The target was an ANR family transcriptional regulator from the Pasteurellaceae. Its site was a helical surface mixing long charged side chains with a tyrosine and two leucines, and the binder was a nanobody (VHH). Every structure and binding outcome here was computed, and none was measured.

Target sequence: MDEKEQKHKEVAEKAAETERNGDYEKAARYWTKASLLTAKSAEFNWCNARSQFCQRMATRPFTGASK

Starting nanobody: QVQLVESGGGLVQAGDSLRLSCAASGRTFSDYNMGWFRQALGKEREFVAVISSSGGNTYYTDSVKGRFTISRDNAKNTVYLQMNSLKPEDTAVYYCARDVMRNGIPNVDRDLYLYWGQGTQVTVSS

Co-folded model of the target and the binder:
């Protein structure tokens, strides 16, 4: 496995975990980092779409309260 | 391609000053927040200072506040760390880092950075 693509997988998993925990500001950053660790255009586009979603959520936090 | 090259490290005595420089390649330097991190022997890389893309916001770890100043010159694609009143505890390899975000909001968490220089050694003898 390509070392860059392995790191991509790890960072994307961290992004998803961070998003599930409701830390959208950090999740957006992890998704952007993941997008830069892949040469596959589909993965790049997906990670950037998730980053944009998380950035929007960070300005409108869900008040139903997770930490 | 992003390349970051630190310079200005060296051996100095406690109380001395040093100025670190980080030259960045690439056309979009002014879009990105920049940071300095350091790694002492046997320890994990730790946050030292970050500066927003505009230069308007700076943040420092507590142990360097009042002694270190981060600055940037976007025309020269360079970020600086002025280190005054150096202590033996400041001994480390100092790394320049570029943020992945273009939103002008810097972050202190090393795990959120992707682009790093090779580092410059700072050694402060007592």

Numbering ran sequentially along each chain, without an antibody scheme. The nanobody engaged the site through its CDR3 loop, where every change fell. At the start, its Asp99 and Asp109 formed salt bridges with target Arg29 and Lys26, respectively, while several nonpolar side chains rested on the helices. Each step altered the best design so far, called the parent, which was replaced only when a variant came out ahead.

## Step 1: Positions 100 and 103

Val100Asn/Asn103Tyr came out far behind the parent in the prediction. Val100 had rested against target Thr32 and Leu36, while Asn103 only grazed target Arg29. The variant could not be placed reliably. A polar amide may have suited the leucine surface poorly, but the two changes were not separated.

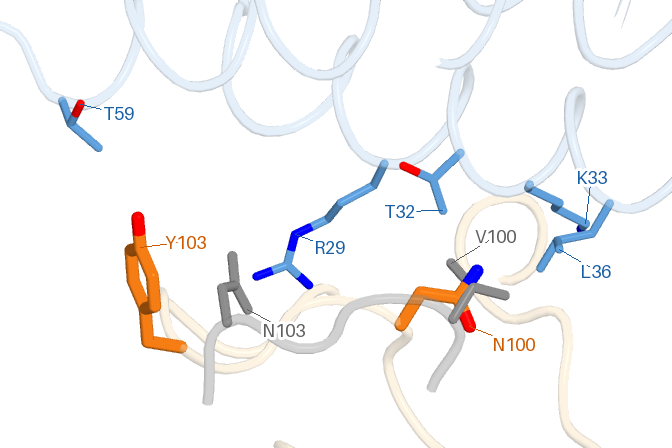
Val100Asn/Asn103Tyr near target Arg29, Thr32 and Leu36, with old side chains in gray, new ones in orange and target residues in blue. Dashes in these pictures mark polar contacts in a single prediction; the discussion ignores those that don't recur across predictions.

## Step 2: Positions 111 and 112

The prediction put Asp111Ser/Leu112Ala far behind. Asp111 had made a backbone hydrogen bond to target Lys33, and Leu112 had nestled among target Lys26, Arg29 and Tyr30. No dependable binding pose emerged. Alanine was plausibly too short to fill the leucine's place, though the serine may also have mattered.

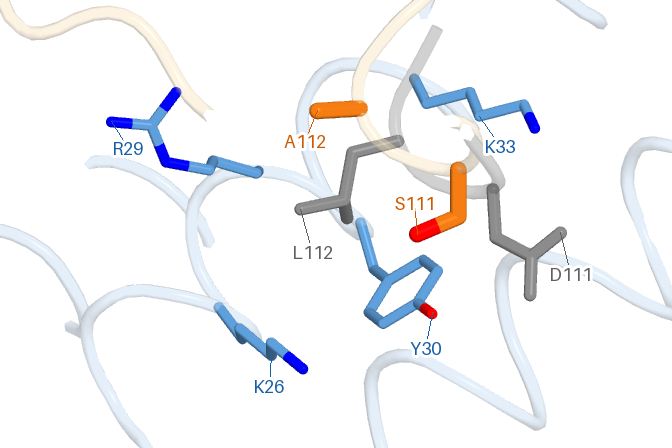
Asp111Ser/Leu112Ala laid onto the parent's pose, with target Lys26, Arg29, Tyr30 and Lys33.

## Step 3: Positions 105 and 107

Ile105Pro/Asn107Thr came out ahead in the prediction and became the parent. Pro105 kept the isoleucine's backbone hydrogen bond to target Arg29 and added contact with target Glu25. Thr107 lay against Arg29, as the asparagine had. Proline restricts the backbone and may have steadied the loop, but the gain belonged to the pair.

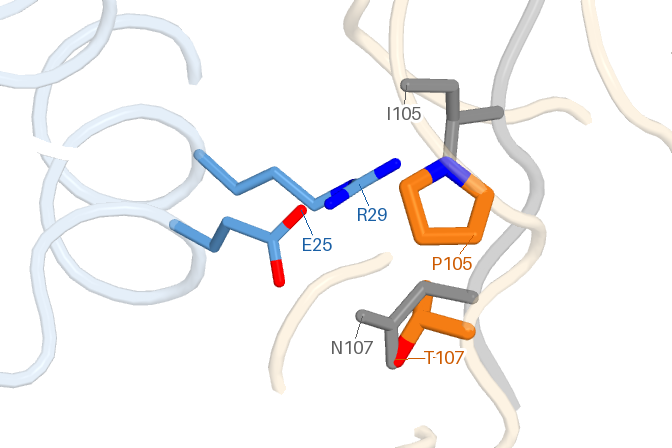
Ile105Pro/Asn107Thr beside target Glu25 and Arg29.

## Step 4: Position 104

With Gly104Gln, the design moved ahead in the prediction, and the change was kept. Glycine had only brushed target Arg29, whereas glutamine also reached Glu25 and Gln55. These contacts were all faint, suggesting that the side chain had begun to cover an unused patch.

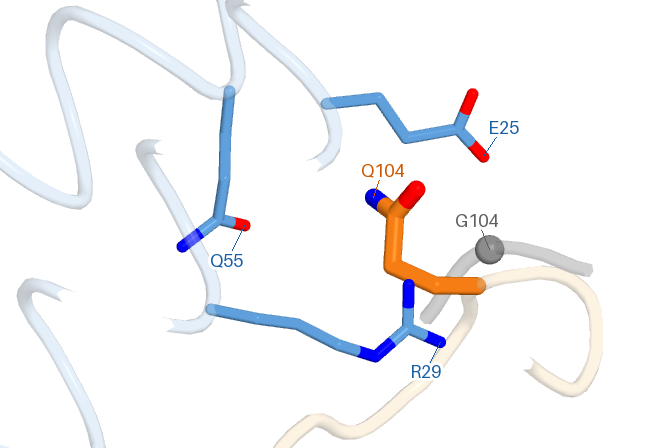
Gly104Gln with target Glu25, Arg29 and Gln55.

## Step 5: Position 106

Pro106Trp fell behind the parent in the prediction. Both proline and tryptophan merely skimmed target Arg29, so the contacts did not explain the loss.

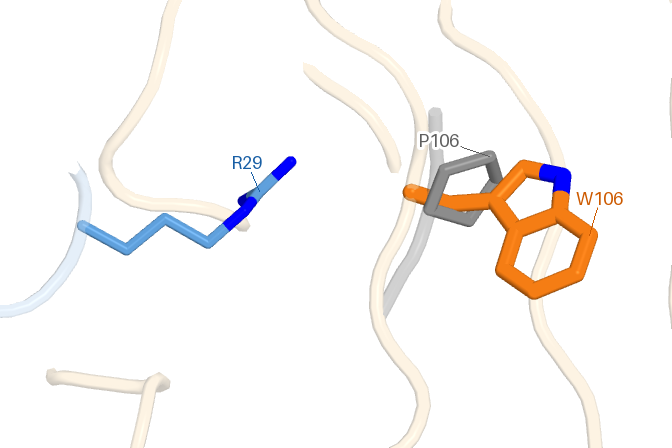
Pro106Trp next to target Arg29.

## Step 6: Positions 99, 112 and 115

Asp99Gln/Leu112Asp/Tyr115Ile landed far behind in the prediction, with no trustworthy pose. In the parent, Asp99 had paired with target Arg29, Leu112 had covered target Lys26, Arg29 and Tyr30, and Tyr115 had leaned on target Leu36. Removing the salt bridge's charge and putting a carboxylate into a packing position were both plausible costs, but no single change could be blamed.

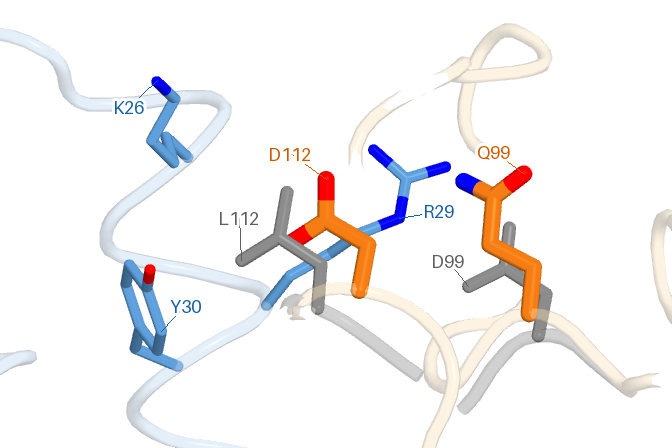
Asp99Gln and Leu112Asp overlaid on the parent's pose, with target Lys26, Arg29 and Tyr30.

## Step 7: Positions 105 and 114

Pro105Glu/Leu114Ile came out far behind in the prediction. Glu105 retained the backbone hydrogen bond to target Arg29, and Ile114 still met target Lys33, Leu36 and Leu37, but binder Val100 lost contact with Leu36. So small a difference hardly explained so large a drop. A looser loop or an awkward fit of the beta-branched isoleucine may have contributed.

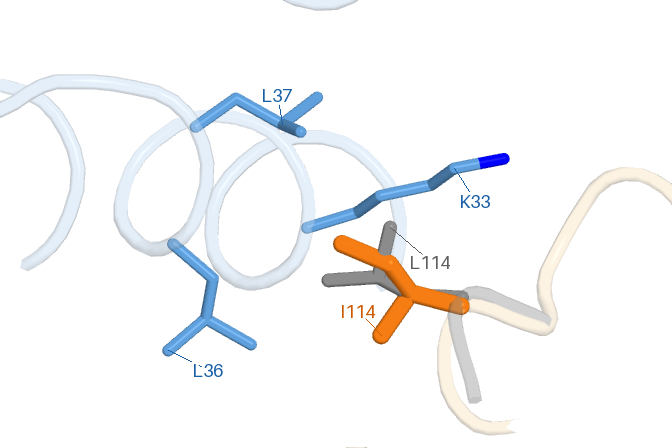
Leu114Ile with target Lys33, Leu36 and Leu37.

## Step 8: Positions 104, 106 and 110

The prediction placed Gln104Tyr/Pro106Trp/Arg110Asp ahead, and all three changes passed into the parent. Tyr104 settled against target Glu25, Arg29 and Gln55, which glutamine had only brushed. Position 106 still skimmed Arg29, and position 110 had no lasting target contact before or after. Elsewhere, binder Asp111 gained a hydrogen bond to target Tyr30, while binder Asp109 lost its salt bridge with target Lys26.

The broad tyrosine ring offered the most visible explanation, although this step did not isolate it. Pro106Trp had lost on its own, so being carried forward did not show that it helped.

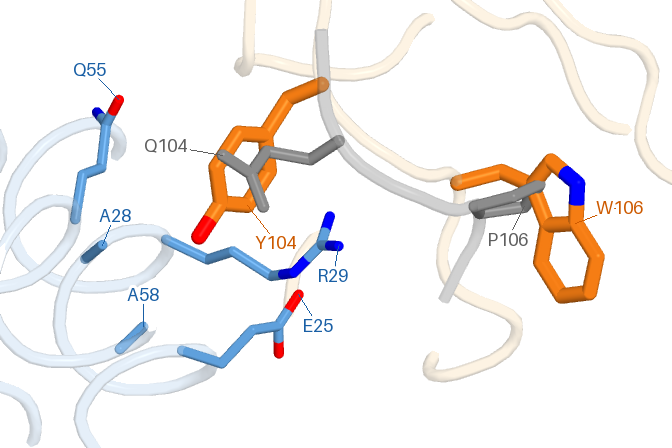
Gln104Tyr and Pro106Trp with target Glu25, Ala28, Arg29, Gln55 and Ala58.

## Step 9: Positions 105 and 113

Pro105Trp/Tyr113Gln left the design far behind in the prediction. Pro105 and Tyr113 had made backbone hydrogen bonds to target Arg29 and Lys33, respectively, and the variant found no convincing placement. Such bonds depend on loop shape, which either replacement might have disturbed.

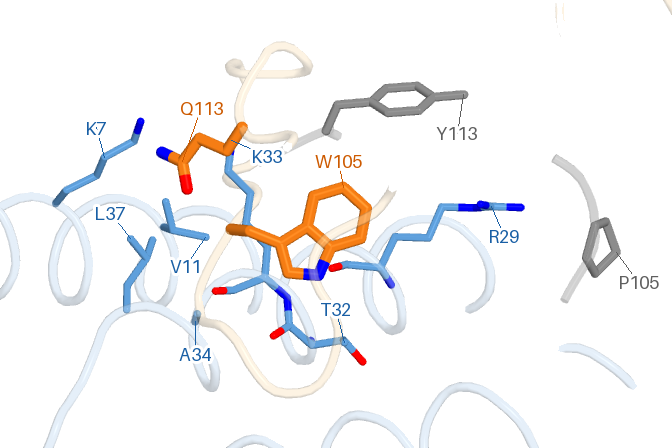
Pro105Trp/Tyr113Gln laid onto the parent's pose, with target residues including Arg29, Lys33 and Leu37.

## Step 10: Position 114

Leu114Asp came out far behind in the prediction. Leucine had covered target Lys33, Leu36 and Leu37, whereas aspartate only grazed Leu36. The interface shifted around it: among other rearrangements, binder Asp111 gained a salt bridge with Lys33, while binder Val100, Leu112 and Tyr113 each lost a target contact. A short, charged side chain probably could not replace leucine on this hydrophobic patch.

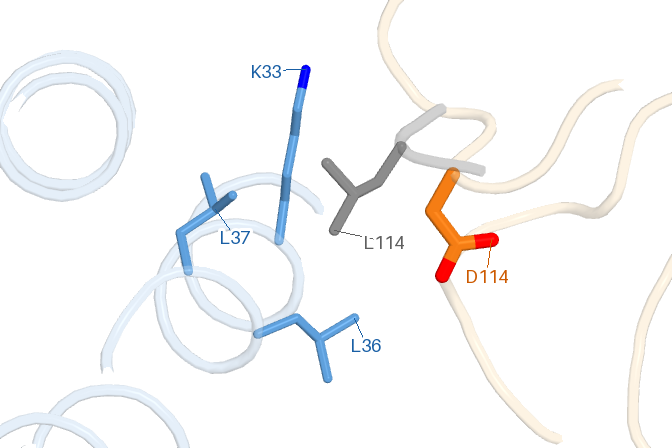
Leu114Asp beside target Lys33, Leu36 and Leu37.

## Step 11: Position 101

Met101Lys dropped the design far behind in the prediction. Methionine had fitted among target Ala28, Arg29, Thr32 and Gln55, but lysine kept only Arg29. Both side chains are long and flexible, so the likely problem was a positive charge in a packing position beside an arginine.

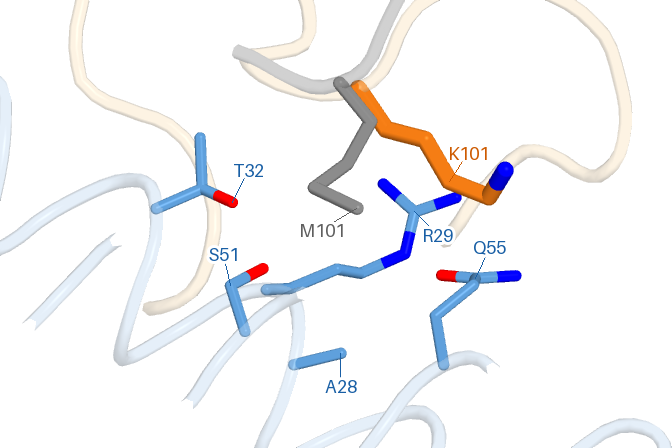
Met101Lys with target Ala28, Arg29, Thr32, Ser51 and Gln55.

## Step 12: Positions 111 and 113

Asp111Trp/Tyr113Asp finished far behind in the prediction, and its position on the target was uncertain. Asp111 had touched and hydrogen-bonded to target Tyr30, and both original residues had made backbone hydrogen bonds to target Lys33. The tryptophan may have crowded this close approach, or losing the tyrosine may have unsettled the loop.

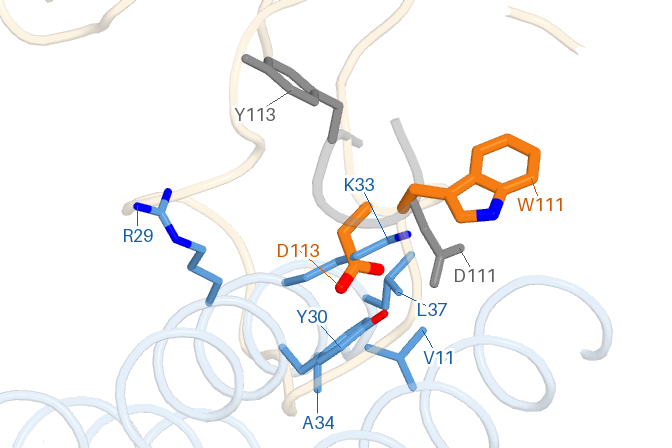
Asp111Trp/Tyr113Asp overlaid on the parent's pose, with target residues including Tyr30, Lys33 and Leu37.

## Step 13: Position 104

The prediction put Tyr104Asp far behind. The ring's contacts with target Glu25, Arg29 and Gln55 vanished, and aspartate made no lasting ones. This single change showed that the tyrosine mattered in the parent, probably because it could span a patch that aspartate could not.

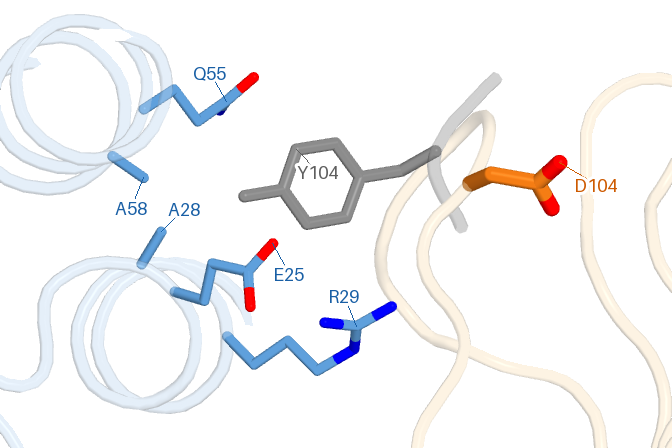
Tyr104Asp near target Glu25, Arg29 and Gln55.

## Step 14: Positions 100, 113 and 114

Val100His/Tyr113Trp/Leu114Val came out far behind in the prediction. His100 kept valine's contacts, added target Lys33 and hydrogen-bonded to the backbone of target Arg29. However, Trp113 lost the backbone bond to Lys33, Val114 no longer reached target Leu36 or Leu37, and binder Tyr115 also left Leu36. New polar bonds, including ones from binder Tyr104 and Asp111, apparently did not offset these losses.

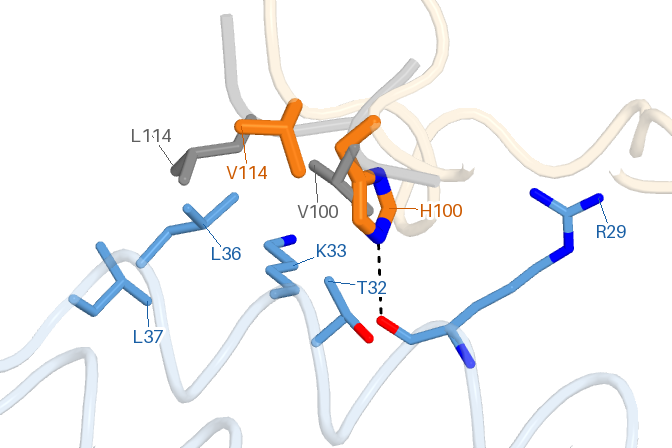
Val100His and Leu114Val with target Arg29, Thr32, Lys33, Leu36 and Leu37.

## Step 15: Positions 101 and 112

With Met101Ser/Leu112Phe, the design fell far behind in the prediction. Serine only brushed target Arg29 and Thr32, giving up methionine's reach to Ala28 and Gln55. Phe112 kept leucine's partners, but binder Tyr113 and Leu114 lost their hold on target Lys33. A gap at 101, displacement by the larger ring, or both could have been responsible.

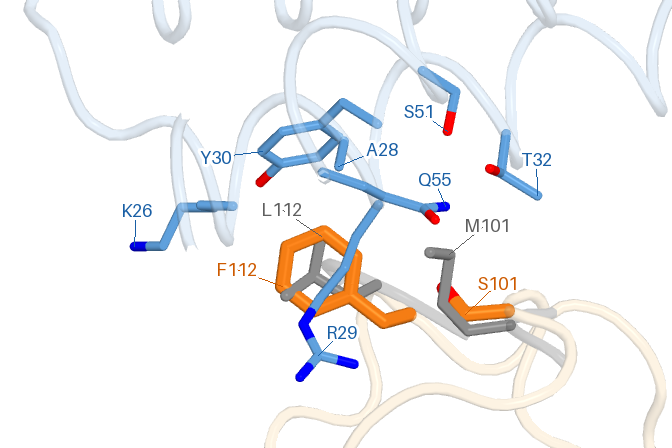
Met101Ser/Leu112Phe among target Lys26, Ala28, Arg29, Tyr30, Thr32 and Gln55.

## Step 16: Position 104

Tyr104Glu ended far behind in the prediction. Glutamate held none of tyrosine's contacts with target Glu25, Arg29 and Gln55, and binder Met101 slipped off target Ala28. Its extra length over aspartate was apparently no substitute for a ring.

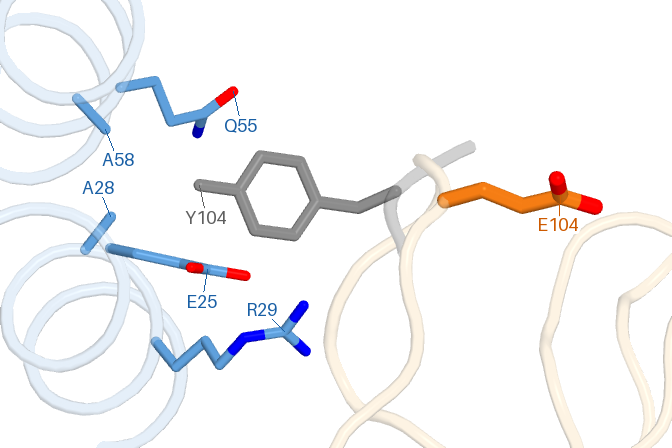
Tyr104Glu with target Glu25, Ala28, Arg29 and Gln55.

## Step 17: Positions 104 and 112

Tyr104Ser/Leu112Tyr came out far behind in the prediction and yielded no reliable complex. Serine removed the ring that had covered target Glu25, Arg29 and Gln55, while tyrosine added bulk where leucine had met target Lys26, Arg29 and Tyr30. Either might have spoiled the fit.

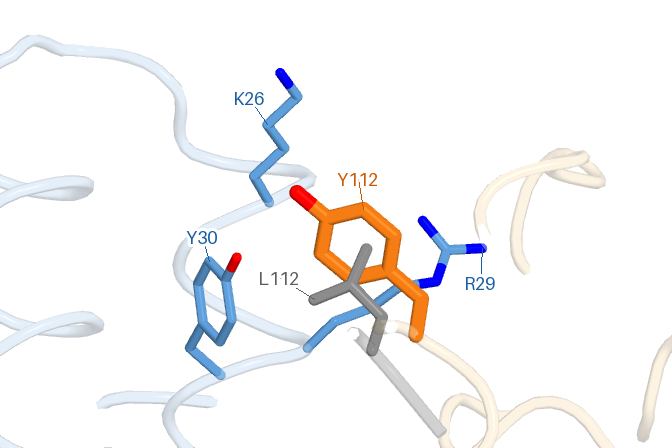
Leu112Tyr beside target Lys26, Arg29 and Tyr30.

## Step 18: Position 104

The prediction left Tyr104Asn far behind. Asparagine made no persistent contact in tyrosine's place, although binder Asp109 regained its salt bridge with target Lys26. Because this neutral residue lost as the acids had, missing ring contacts explained the series better than repulsion from target Glu25 alone.

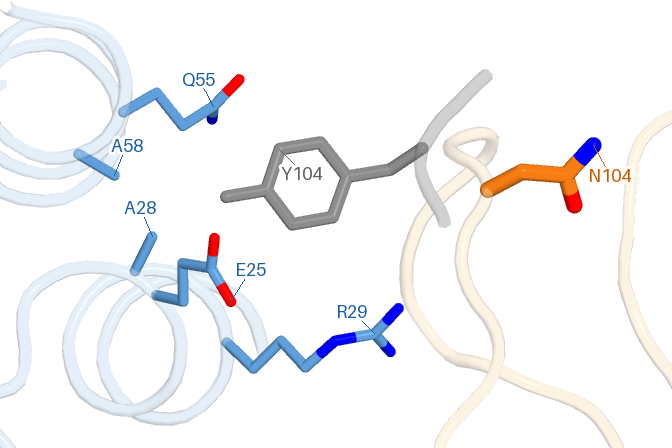
Tyr104Asn near target Glu25, Arg29 and Gln55.

## Step 19: Positions 104, 107 and 112

Tyr104Glu/Thr107Arg/Leu112His fell far behind in the prediction, without a credible pose. All three original residues had rested against target Arg29. Glutamate at 104 had already been costly alone, so any further harm from a positive charge near Arg29 or a more polar residue at 112 remained unresolved.

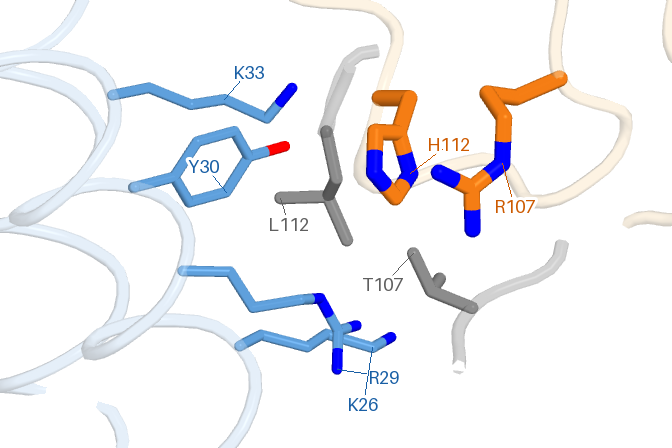
Thr107Arg and Leu112His with target Lys26, Arg29, Tyr30 and Lys33.

## The resulting design and its lessons

The best design came from step 8 and stood far ahead of the start in the prediction, with a confidently modelled interface. Relative to the start, it carried Gly104Tyr/Ile105Pro/Pro106Trp/Asn107Thr/Arg110Asp.

Final nanobody: QVQLVESGGGLVQAGDSLRLSCAASGRTFSDYNMGWFRQALGKEREFVAVISSSGGNTYYTDSVKGRFTISRDNAKNTVYLQMNSLKPEDTAVYYCARDVMRNYPWTVDDDLYLYWGQGTQVTVSS

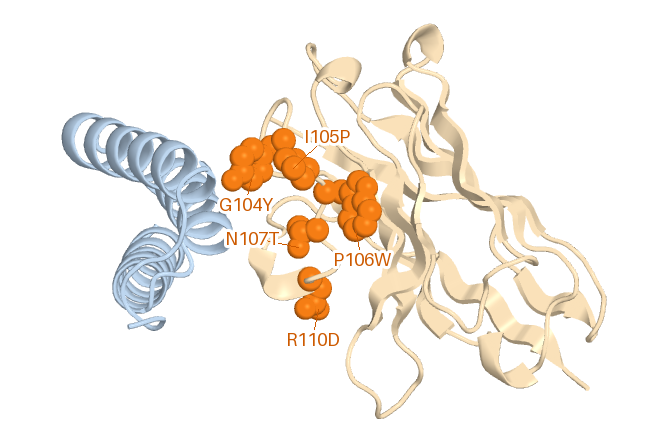
The whole final complex, with the target in pale blue, the binder in pale orange and side chains that differ from the start as orange spheres.

The predictions favored a binder that surrounded target Arg29, with Asp99 pairing with its charge, Pro105 making a backbone hydrogen bond, and Met101, Tyr104, Thr107 and Leu112 packed around it. Further along the helix, binder Val100, Leu114 and Tyr115 covered the patch around target Leu36. Binder Asp111 and Tyr113 held target Lys33 through backbone hydrogen bonds, and Asp111 also bonded to target Tyr30.

Single changes gave the clearest predicted preferences: a long, uncharged methionine at 101, an aromatic tyrosine at 104 and a hydrophobic leucine at 114. Support for aspartate at 99 and 111, valine at 100, proline at 105, leucine at 112 and tyrosine at 113 was less direct, coming only from combined changes. The predictions argued against placing charged or short polar side chains at the main packing positions, and against trading that packing for an extra salt bridge or hydrogen bond.